Fitting a nanobody to an OmpR/PhoB-type domain

A surface that mixes small hydrophobic side chains, charged groups and exposed backbone poses a chemical problem: a binder must cover the greasy parts while supplying partners for the polar atoms it strips of water. Such a site, made of loops with neighbouring helix and strand, was the subject here, on an OmpR/PhoB-type domain-containing protein from Micromonospora. All structures and outcomes were computed by a prediction model, and none was checked by experiment.

Target sequence: MALGRLVVDQQRQQVSWAGQVLPLTRLERDVLAALASPPLRVWTYQQLYERVWGADYLEDAAAVRSTVKRLRAKLRDANATVAVESARGVGYSLVDANSHGRH

Starting nanobody: QVQLQESGGGLVQAGGSLRLSCKASGITVSRYVMTWYRQAPGKERELVALILPDGRTWTVDSVKGRFTISRDNVQNTVYLEMNNLKPEDTAVYYCNANDKRGIIDYWGQGTQVTVSS

The two are predicted to dock like this:
């Protein structure tokens, strides 16, 4: 299920917002696809790393954080109303930015 | 046969307290990401609090300082202590167990919490 107007196309390995393909790298796309499966759920650093990088998580979230930073910038550039929200010390979730102000 | 059984819900006055329990069988709660969700009528299910296998916890900002998640590994039970309850906390509360890789989810049946003004 997509959140808002975000669409994950696994066959074409593309993610789009409002019909426009986002210029994501493979890692950015795979992180976003994981967060969207399902959205509104906290994905831990370990879960994201192992699912996307395909290797054991060695207690270093730097790759995940760096990828999320670049992903956030691209979502902003696309004027997407979804956001990657931090669950501090735990991981990330994909949320509807229209709901962001509710805490 | 994995089962998660929530209990401890009910009707409570605003400002009151409840403690929800999620007793697990068929899994060991300390090996899973254990999460409380809630769903109010007409709304999407939302995450409330979670506890990681290593014991770190997180709560959503709207309940921070009022709700506390905890775990008893001997009883194989996860708790949600809810204090200073508000009418907007009214919802069905669900326990969820998600494995370390994020592949497998188990859900309880839910317990109703109703907060009257």
């Amino acid at each position: 299920m997509a959140l808002g107007r975000l669409v994950v196309d696994q066959q074409r390995q593309q993610v789009s917002w409002a019909g426009q393909v986002l210029p994501l790298t493979r890692l950015e796309r795979d992180v976003l696809a994981a967060l969207a499966s399902p959205p509104l759920r906290v994905w831990t650093y370990q879960q994201l790393y192992e699912r996307v990088w395909g290797a054991d998580y060695l207690e270093d979230a730097a790759a995940v954080r760096s990828t999320v930073k670049r992903l956030r910038a691209k979502l902003r550039d696309a004027n997407a109303t979804v956001a990657v929200e931090s669950a501090r010390g735990v991981g990330y979730s994909l949320v509807d930015a229209n709901s962001h102000g509710r805490h | 046969q994995v089962q998660l059984q929530e209990s401890g819900g009910g009707l409570v006055q605003a400002g009151g307290s409840l403690r929800l329990s999620c007793k697990a069988s068929g899994i060991t709660v300390s090996r899973y990401v254990m999460t409380w969700y809630r769903q109010a009528p007409g709304k999407e299910r939302e995450l409330v609090a979670l506890i990681l296998p290593d014991g770190r916890t997180w709560t959503v900002d709207s309940v921070k300082g009022r709700f506390t998640i905890s775990r008893d590994n001997v009883q194989n039970t996860v708790y949600l202590e809810m204090n200073n309850l508000k009418p907007e906390d009214t919802a069905v509360y669900y326990c969820n167990a998600n494995d370390k890789r994020g592949i497998i989810d188990y859900w309880g049946q839910g317990t109703q919490v109703t907060v009257s003004s």

Numbering runs sequentially along each chain, without an antibody scheme. At the start, the binder's framework L47 and CDR2 residues L50, L52 and W58 together covered target V42, A87 and V90, while binder R56 hydrogen-bonded to the backbone of target G89. In CDR3, N98 bonded to target R41 and Q47, and the backbone of D99 also reached that Q47. Each design was built on, and compared with, the best so far, called the baseline.

Design 1. Due to W58I, in CDR2, the predicted interaction was undermined. The tryptophan had rested against target V42 and A87; with isoleucine, the model could not place the binder reliably. Isoleucine is hydrophobic but lacks a broad, flat ring, so greasiness alone was probably insufficient. The baseline stayed.

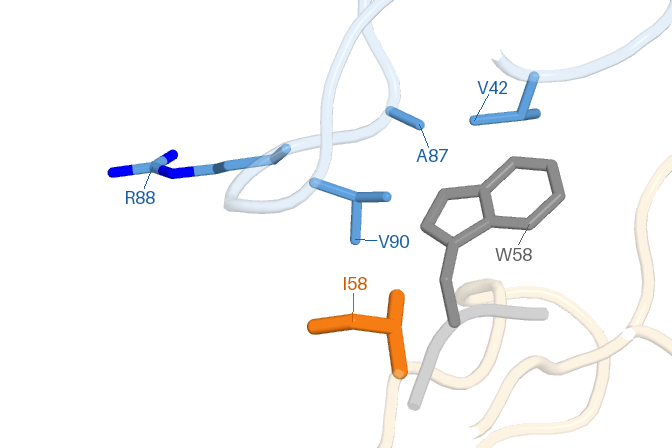
W58I near target V42, A87, R88 and V90, with the old side chain in gray, the new one in orange and target residues in blue. The close-ups each come from a single predicted structure, whose polar contacts are dashed; the text counts only contacts that most of the models share.

Design 2. V33L in CDR1 and L50I in CDR2, applied together, yielded a binder predicted to be tighter. V33 had only grazed target T44 and Q47, whereas the longer leucine settled against T44. I50 covered target V42 and V90 as leucine had. The pose also shifted, and the binder's framework E44 met target L40. Closer packing may explain the gain, but neither change could be credited separately. Both entered the baseline.

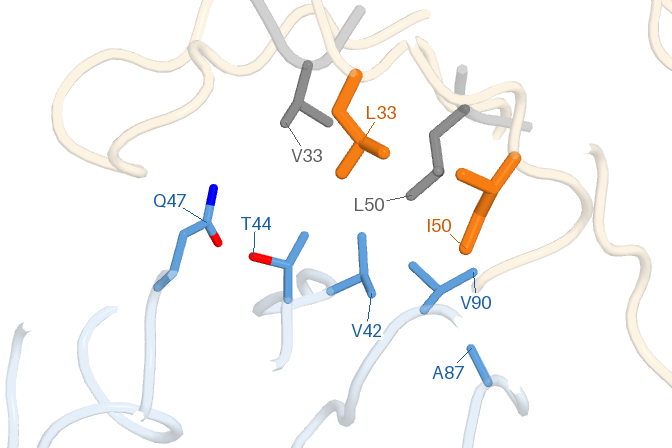
L50I and V33L beside target V42, T44, Q47, A87 and V90.

Design 3. In the variant with L52I in CDR2 and K100G in CDR3, the modelled interaction was roughly preserved. Either residue at 52 only brushed target V90. The lysine had leaned on target Q46; the glycine instead made a backbone hydrogen bond to target T44. Binder R101 took over Q46, and binder G102 switched its backbone bond from target R41 to Q47. Binder L33 lost target T44, and D99 lost its bond to Q47. Gains and losses apparently cancelled, and neither change was kept.

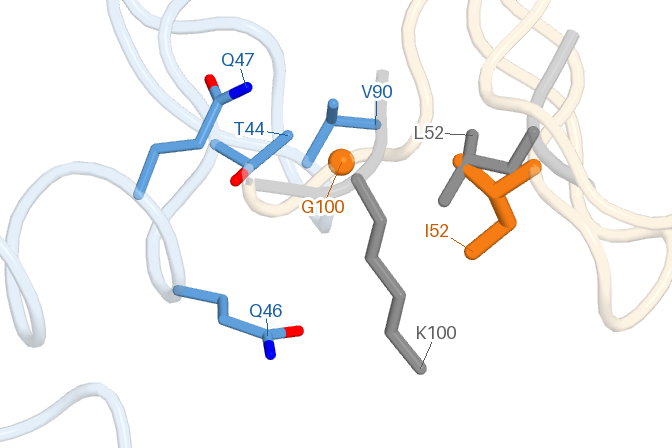
K100G and L52I with target T44, Q46, Q47 and V90.

Design 4. D105N, in CDR3, was predicted to impair binding. The aspartate had formed a salt bridge with target R41, which the asparagine scarcely reached. The two side chains are nearly the same size, so the missing negative charge was the likely cause. A bond gained between binder R56 and the backbone of target G89 did not compensate, and D105 stayed.

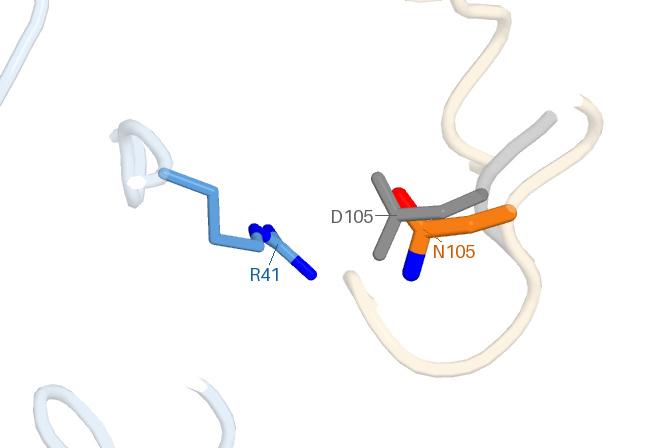
D105N opposite target R41.

Design 5. For W58Y, the direction of predicted binding was upward. In the baseline, tryptophan lay against target A87. Tyrosine spread across target A87, R88 and V90 and hydrogen-bonded to the backbone of S86, while binder R56 gained its bond to target G89. A flat ring tipped with a hydroxyl seemed to suit a patch offering both nonpolar surface and free backbone. Y58 joined the baseline.

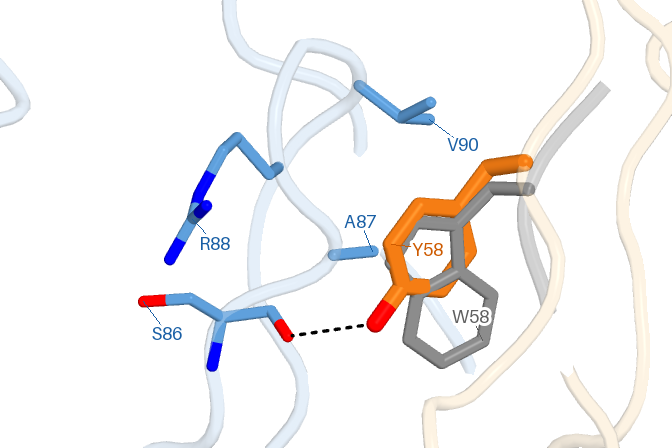
W58Y alongside target S86, A87, R88 and V90.

Design 6. Per the model, binding after N98Q, in CDR3, moved upward from the baseline. Asparagine had hydrogen-bonded to target Q47. Glutamine, longer by one methylene, lay along target R41 and bonded to the backbone of V42. The extra reach probably let the same amide group find a better partner while adding some packing. Q98 was carried forward.

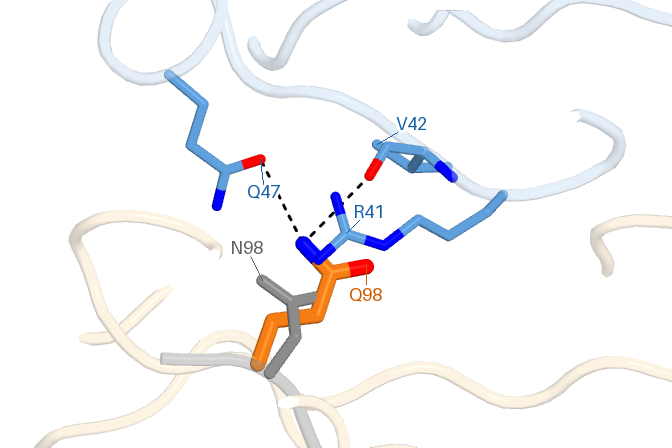
N98Q among target R41, V42 and Q47.

Design 7. Due to L33F and the CDR3 change G102A, the computed interaction was severely undermined. L33 had lightly touched target V42, T44 and V90, and phenylalanine pressed against T44. G102 had made a backbone bond to target R41, which alanine lost. Binder D105 gained packing on R41, but binder R45 and R56 lost their backbone partners, target L40 and G89. Either the ring's bulk or a stiffer CDR3 could have been responsible. Both changes were dropped.

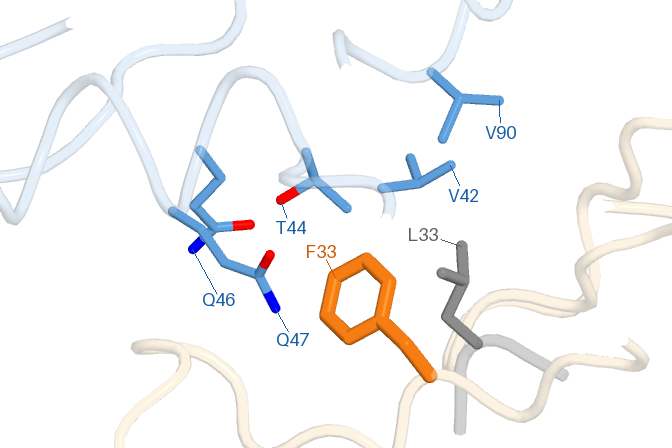
L33F near target V42, T44, Q46, Q47 and V90.

Design 8. L33A and L52I, applied to the baseline, yielded a binder predicted to be looser. Alanine, like leucine before it, made only glancing contacts, while I52 added target T44 to the V90 contact of L52. The pose shifted. Despite some new packing, the binder's framework Y37 left target R41 and V42, its E44 left target L40, and its D54 approached the like-charged target E59. L52I had been tolerated in design 3, which cast suspicion on the alanine without proving it. The baseline was unchanged.

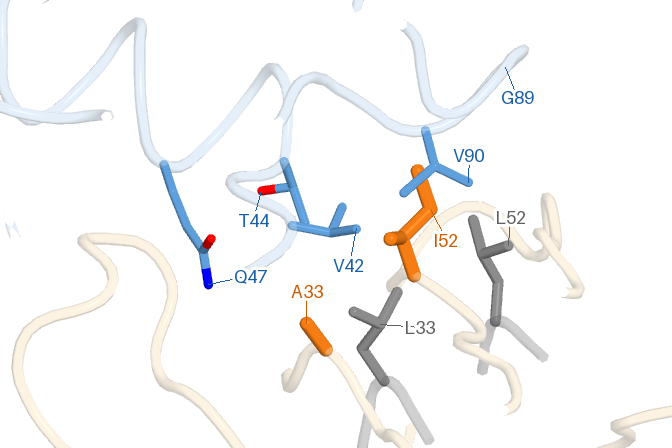
L52I and L33A with target V42, T44, Q47, G89 and V90.

Design 9. In the variant carrying Y58S and D105E, the predicted interaction was greatly weakened. Serine bonded to the backbone of target R88 but gave up the tyrosine's packing on A87 and R88 and its bond to S86. E105 still formed a salt bridge with target R41. Binder R56 lost target G89, and binder K64 came near the like-charged R88. Losing the ring was a plausible cost, though the glutamate could have contributed. Neither was kept.

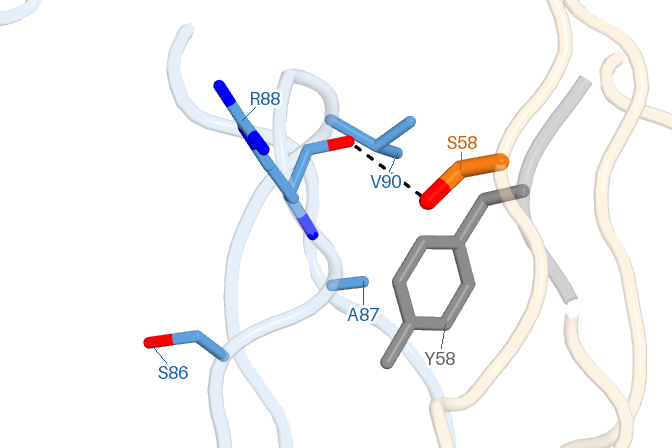
Y58S beside target S86, A87, R88 and V90.

Design 10. Q98L with R101Q, both in CDR3, was predicted to impair binding heavily. Leucine lay against target R41 and Q47, but its side chain could not replace the glutamine's bond to the V42 backbone. Q101 merely skimmed target W43, Q47 and E50, where arginine had made a salt bridge with E50. Binder Y58 also lost its bond to target S86, while gaining contact with V90. Each change removed a polar pairing, so blame could not be divided. Both were discarded.

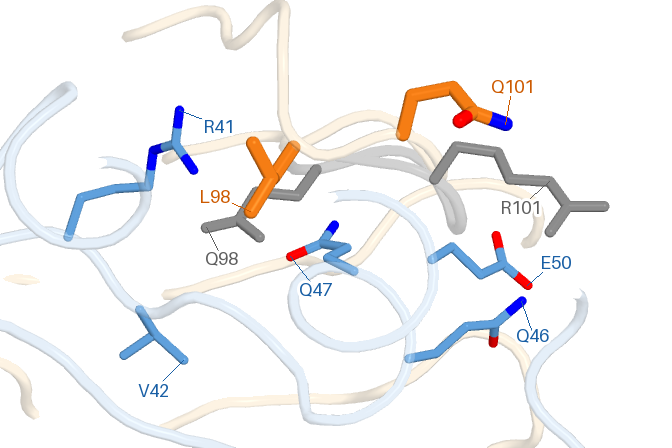
Q98L and R101Q facing target R41, V42, Q46, Q47 and E50.

Design 11. For I50L together with D105E, the direction of modelled binding was steeply downward. Leucine still covered target V42 and V90, and glutamate still paired with target R41. Binder Y58, however, again traded its bond to target S86 for contact with V90. These contacts did not readily explain so large a loss. The baseline kept I50 and D105.

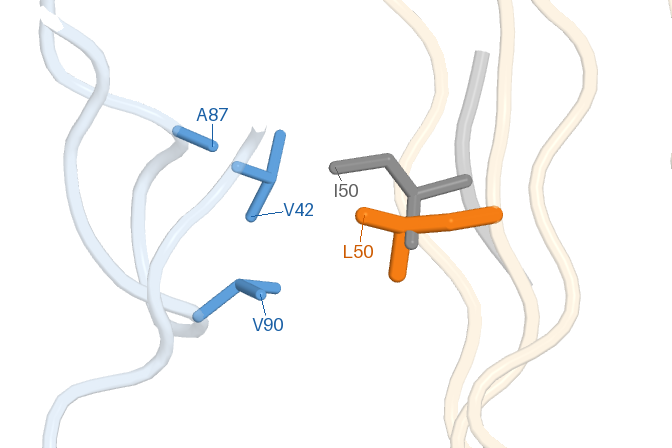
I50L next to target V42, A87 and V90.

Design 12. Per the model, binding after Y58R moved downward. Arginine lay against target R88 and bonded to its backbone, but placed one positive charge beside another. The tyrosine's contacts with target S86 and A87 disappeared, as did the bond from binder R56 to target G89. Repulsion and the missing ring probably both mattered. Y58 stayed.

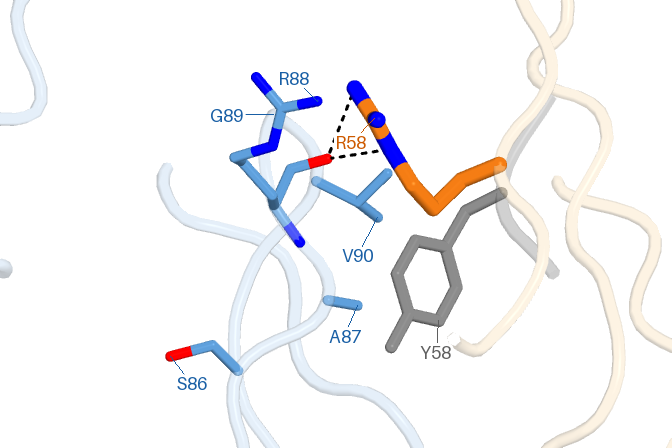
Y58R with target S86, A87, R88, G89 and V90.

Design 13. Due to Q98W and G102I, the predicted interaction was badly undermined. Q98 had engaged target R41 and V42, and the backbone of G102 had bonded to R41. With both enlarged, no dependable binding arrangement emerged, so there were no new contacts to interpret. Crowding around target R41 was a reasonable guess. Neither change was retained.

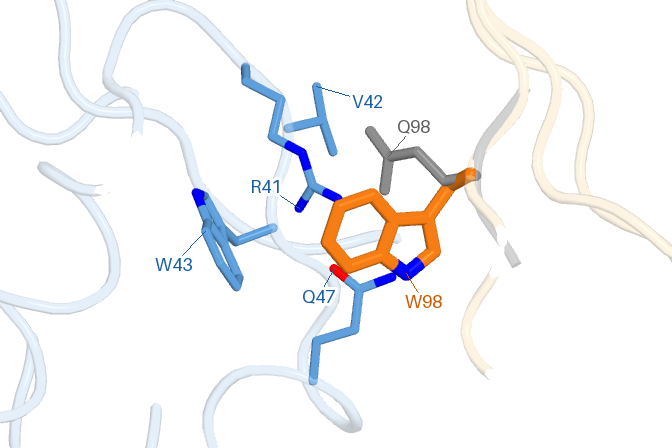
Q98W, with the variant overlaid on the earlier design's pose, near target R41, V42, W43 and Q47.

Design 14. I50Y, applied to the baseline, yielded a binder predicted to be much looser. Isoleucine had covered target V42 and V90. Tyrosine left V42, lay on A87 and V90, and bonded to the R88 backbone. Meanwhile binder Y58 lost target S86 and A87, and binder R56 lost target G89. The new ring appeared to intrude on the territory of Y58, spoiling more than it added. I50 remained.

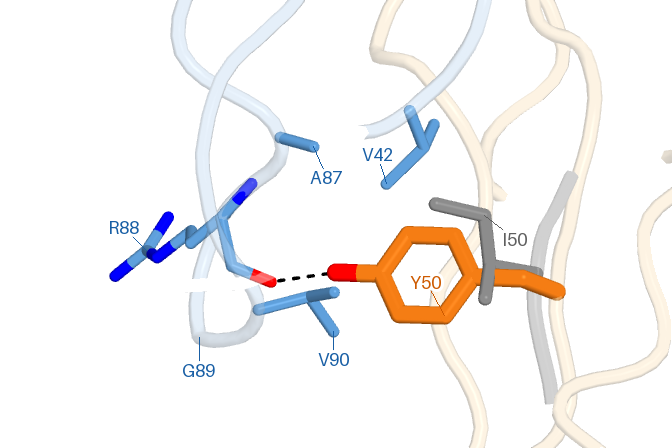
I50Y among target V42, A87, R88, G89 and V90.

Design 15. In the D105H variant, the computed interaction was sharply weakened. Histidine touched target R41 and hydrogen-bonded to it, but the salt bridge was gone. Binder Q98 also lost its packing on R41, and binder R45 its bond to the target L40 backbone. A largely neutral ring was apparently a poor substitute for a carboxylate. The baseline stood.

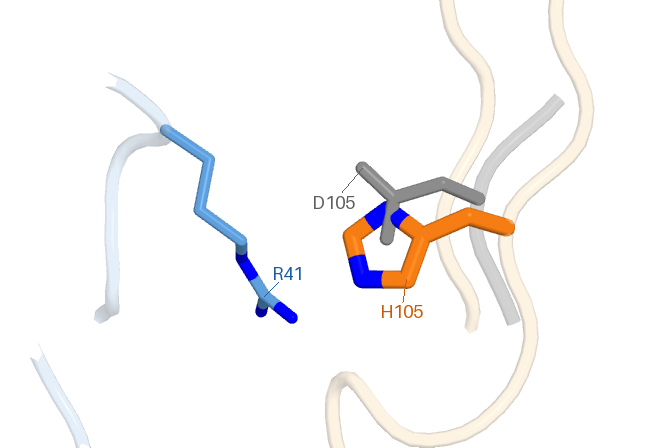
D105H beside target R41.

Design 16. D105N, now on a baseline containing Y58 and Q98, was predicted to impair binding greatly. As in design 4, the salt bridge to target R41 gave way to a faint contact. This time binder R45 also lost target L40, and binder E46 lost target H100, suggesting that the bridge helped steady nearby framework contacts. The change was not kept.

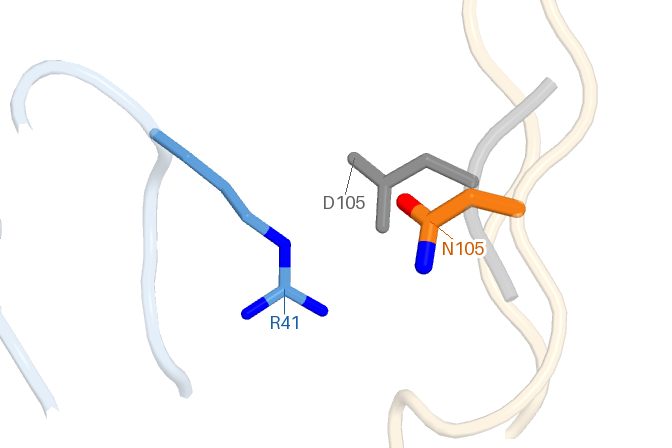
D105N and target R41.

Design 17. For D99N with D105M, both in CDR3, the direction of predicted binding was sharply downward. N99 no longer made the backbone bond to target Q47. Methionine lay against target R41 without balancing its charge, binder Q98 lost its packing there, and binder R45 lost target L40. This resembled the other neutral replacements at 105, although D99N may have added to the cost. Both were dropped.

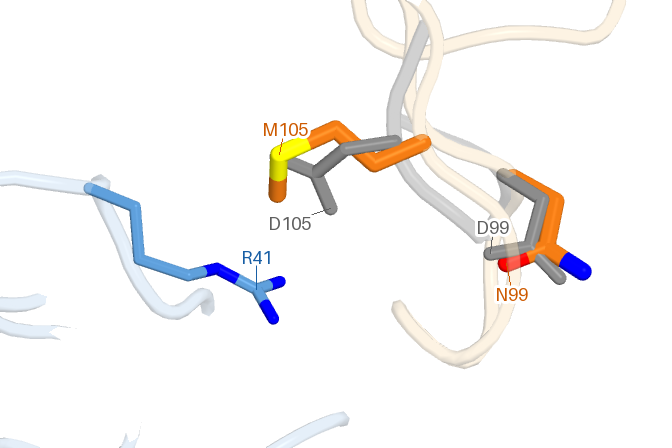
D105M and D99N, with target R41 drawn.

Design 18. Per the model, binding after D105E alone moved downward. Glutamate kept the salt bridge with target R41 and even added packing, so the contacts did not explain the loss. The longer, more flexible side chain may have fitted less comfortably. The drop was smaller than in designs 9 and 11, suggesting that Y58S and I50L had carried costs of their own. D105 stayed.

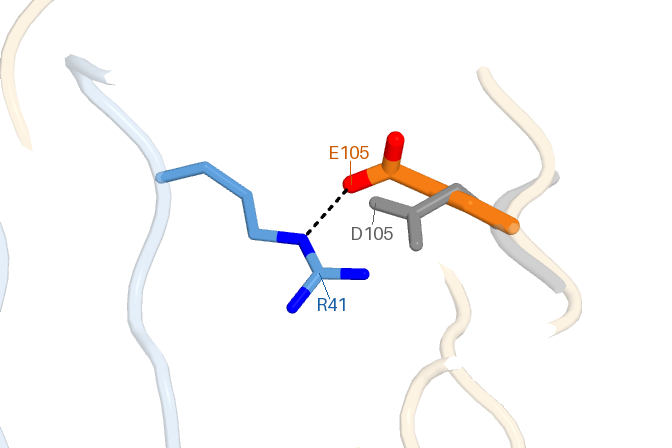
D105E facing target R41.

The best binder overall was design 6, which carried V33L, L50I, W58Y and N98Q. It had a confidently modelled interface and was predicted to bind far better than the starting nanobody.

Final sequence: QVQLQESGGGLVQAGGSLRLSCKASGITVSRYLMTWYRQAPGKERELVAIILPDGRTYTVDSVKGRFTISRDNVQNTVYLEMNNLKPEDTAVYYCNAQDKRGIIDYWGQGTQVTVSS

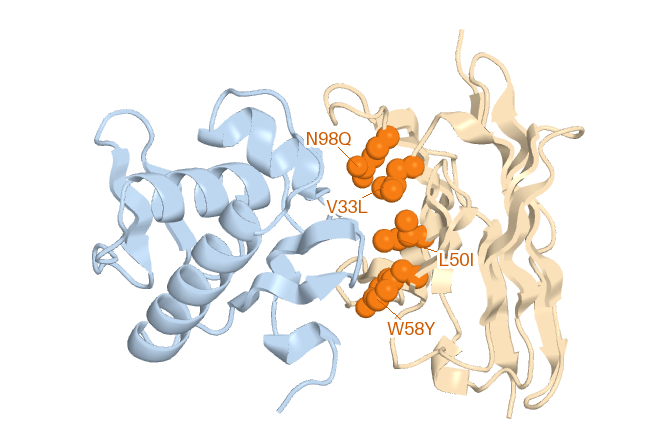
The whole final complex, with the target in pale blue, the binder in pale orange and the side chains that differ from the start as orange spheres.

The predictions favored a binder that engaged two neighbouring regions. Around target R41, they favored aspartate at binder position 105, where both charge and length seemed to count, and glutamine at 98, reaching the target V42 backbone. Binder G102 and framework Y37 and R45 supplied further bonds to the target's L40 to V42 stretch. Nearby, binder R101 paired with target E50 and the D99 backbone with target Q47, though these residues, like G102, were never changed alone.

Over target V42 and S86 to V90, the predictions favored compact aliphatic side chains, I50 and L52, beside a tyrosine at 58 that offered both a ring and a hydrogen bond, with binder R56 reaching the target G89 backbone. Leucine at binder position 33 was favored too, although only in combination with I50. The modelled outcomes argued against a neutral or longer residue at 105, tyrosine at 50, and a nonaromatic residue at 58, including a positive one beside target R88. Less certainly, they also argued against enlarging G102 or putting a hydrophobic side chain at 98.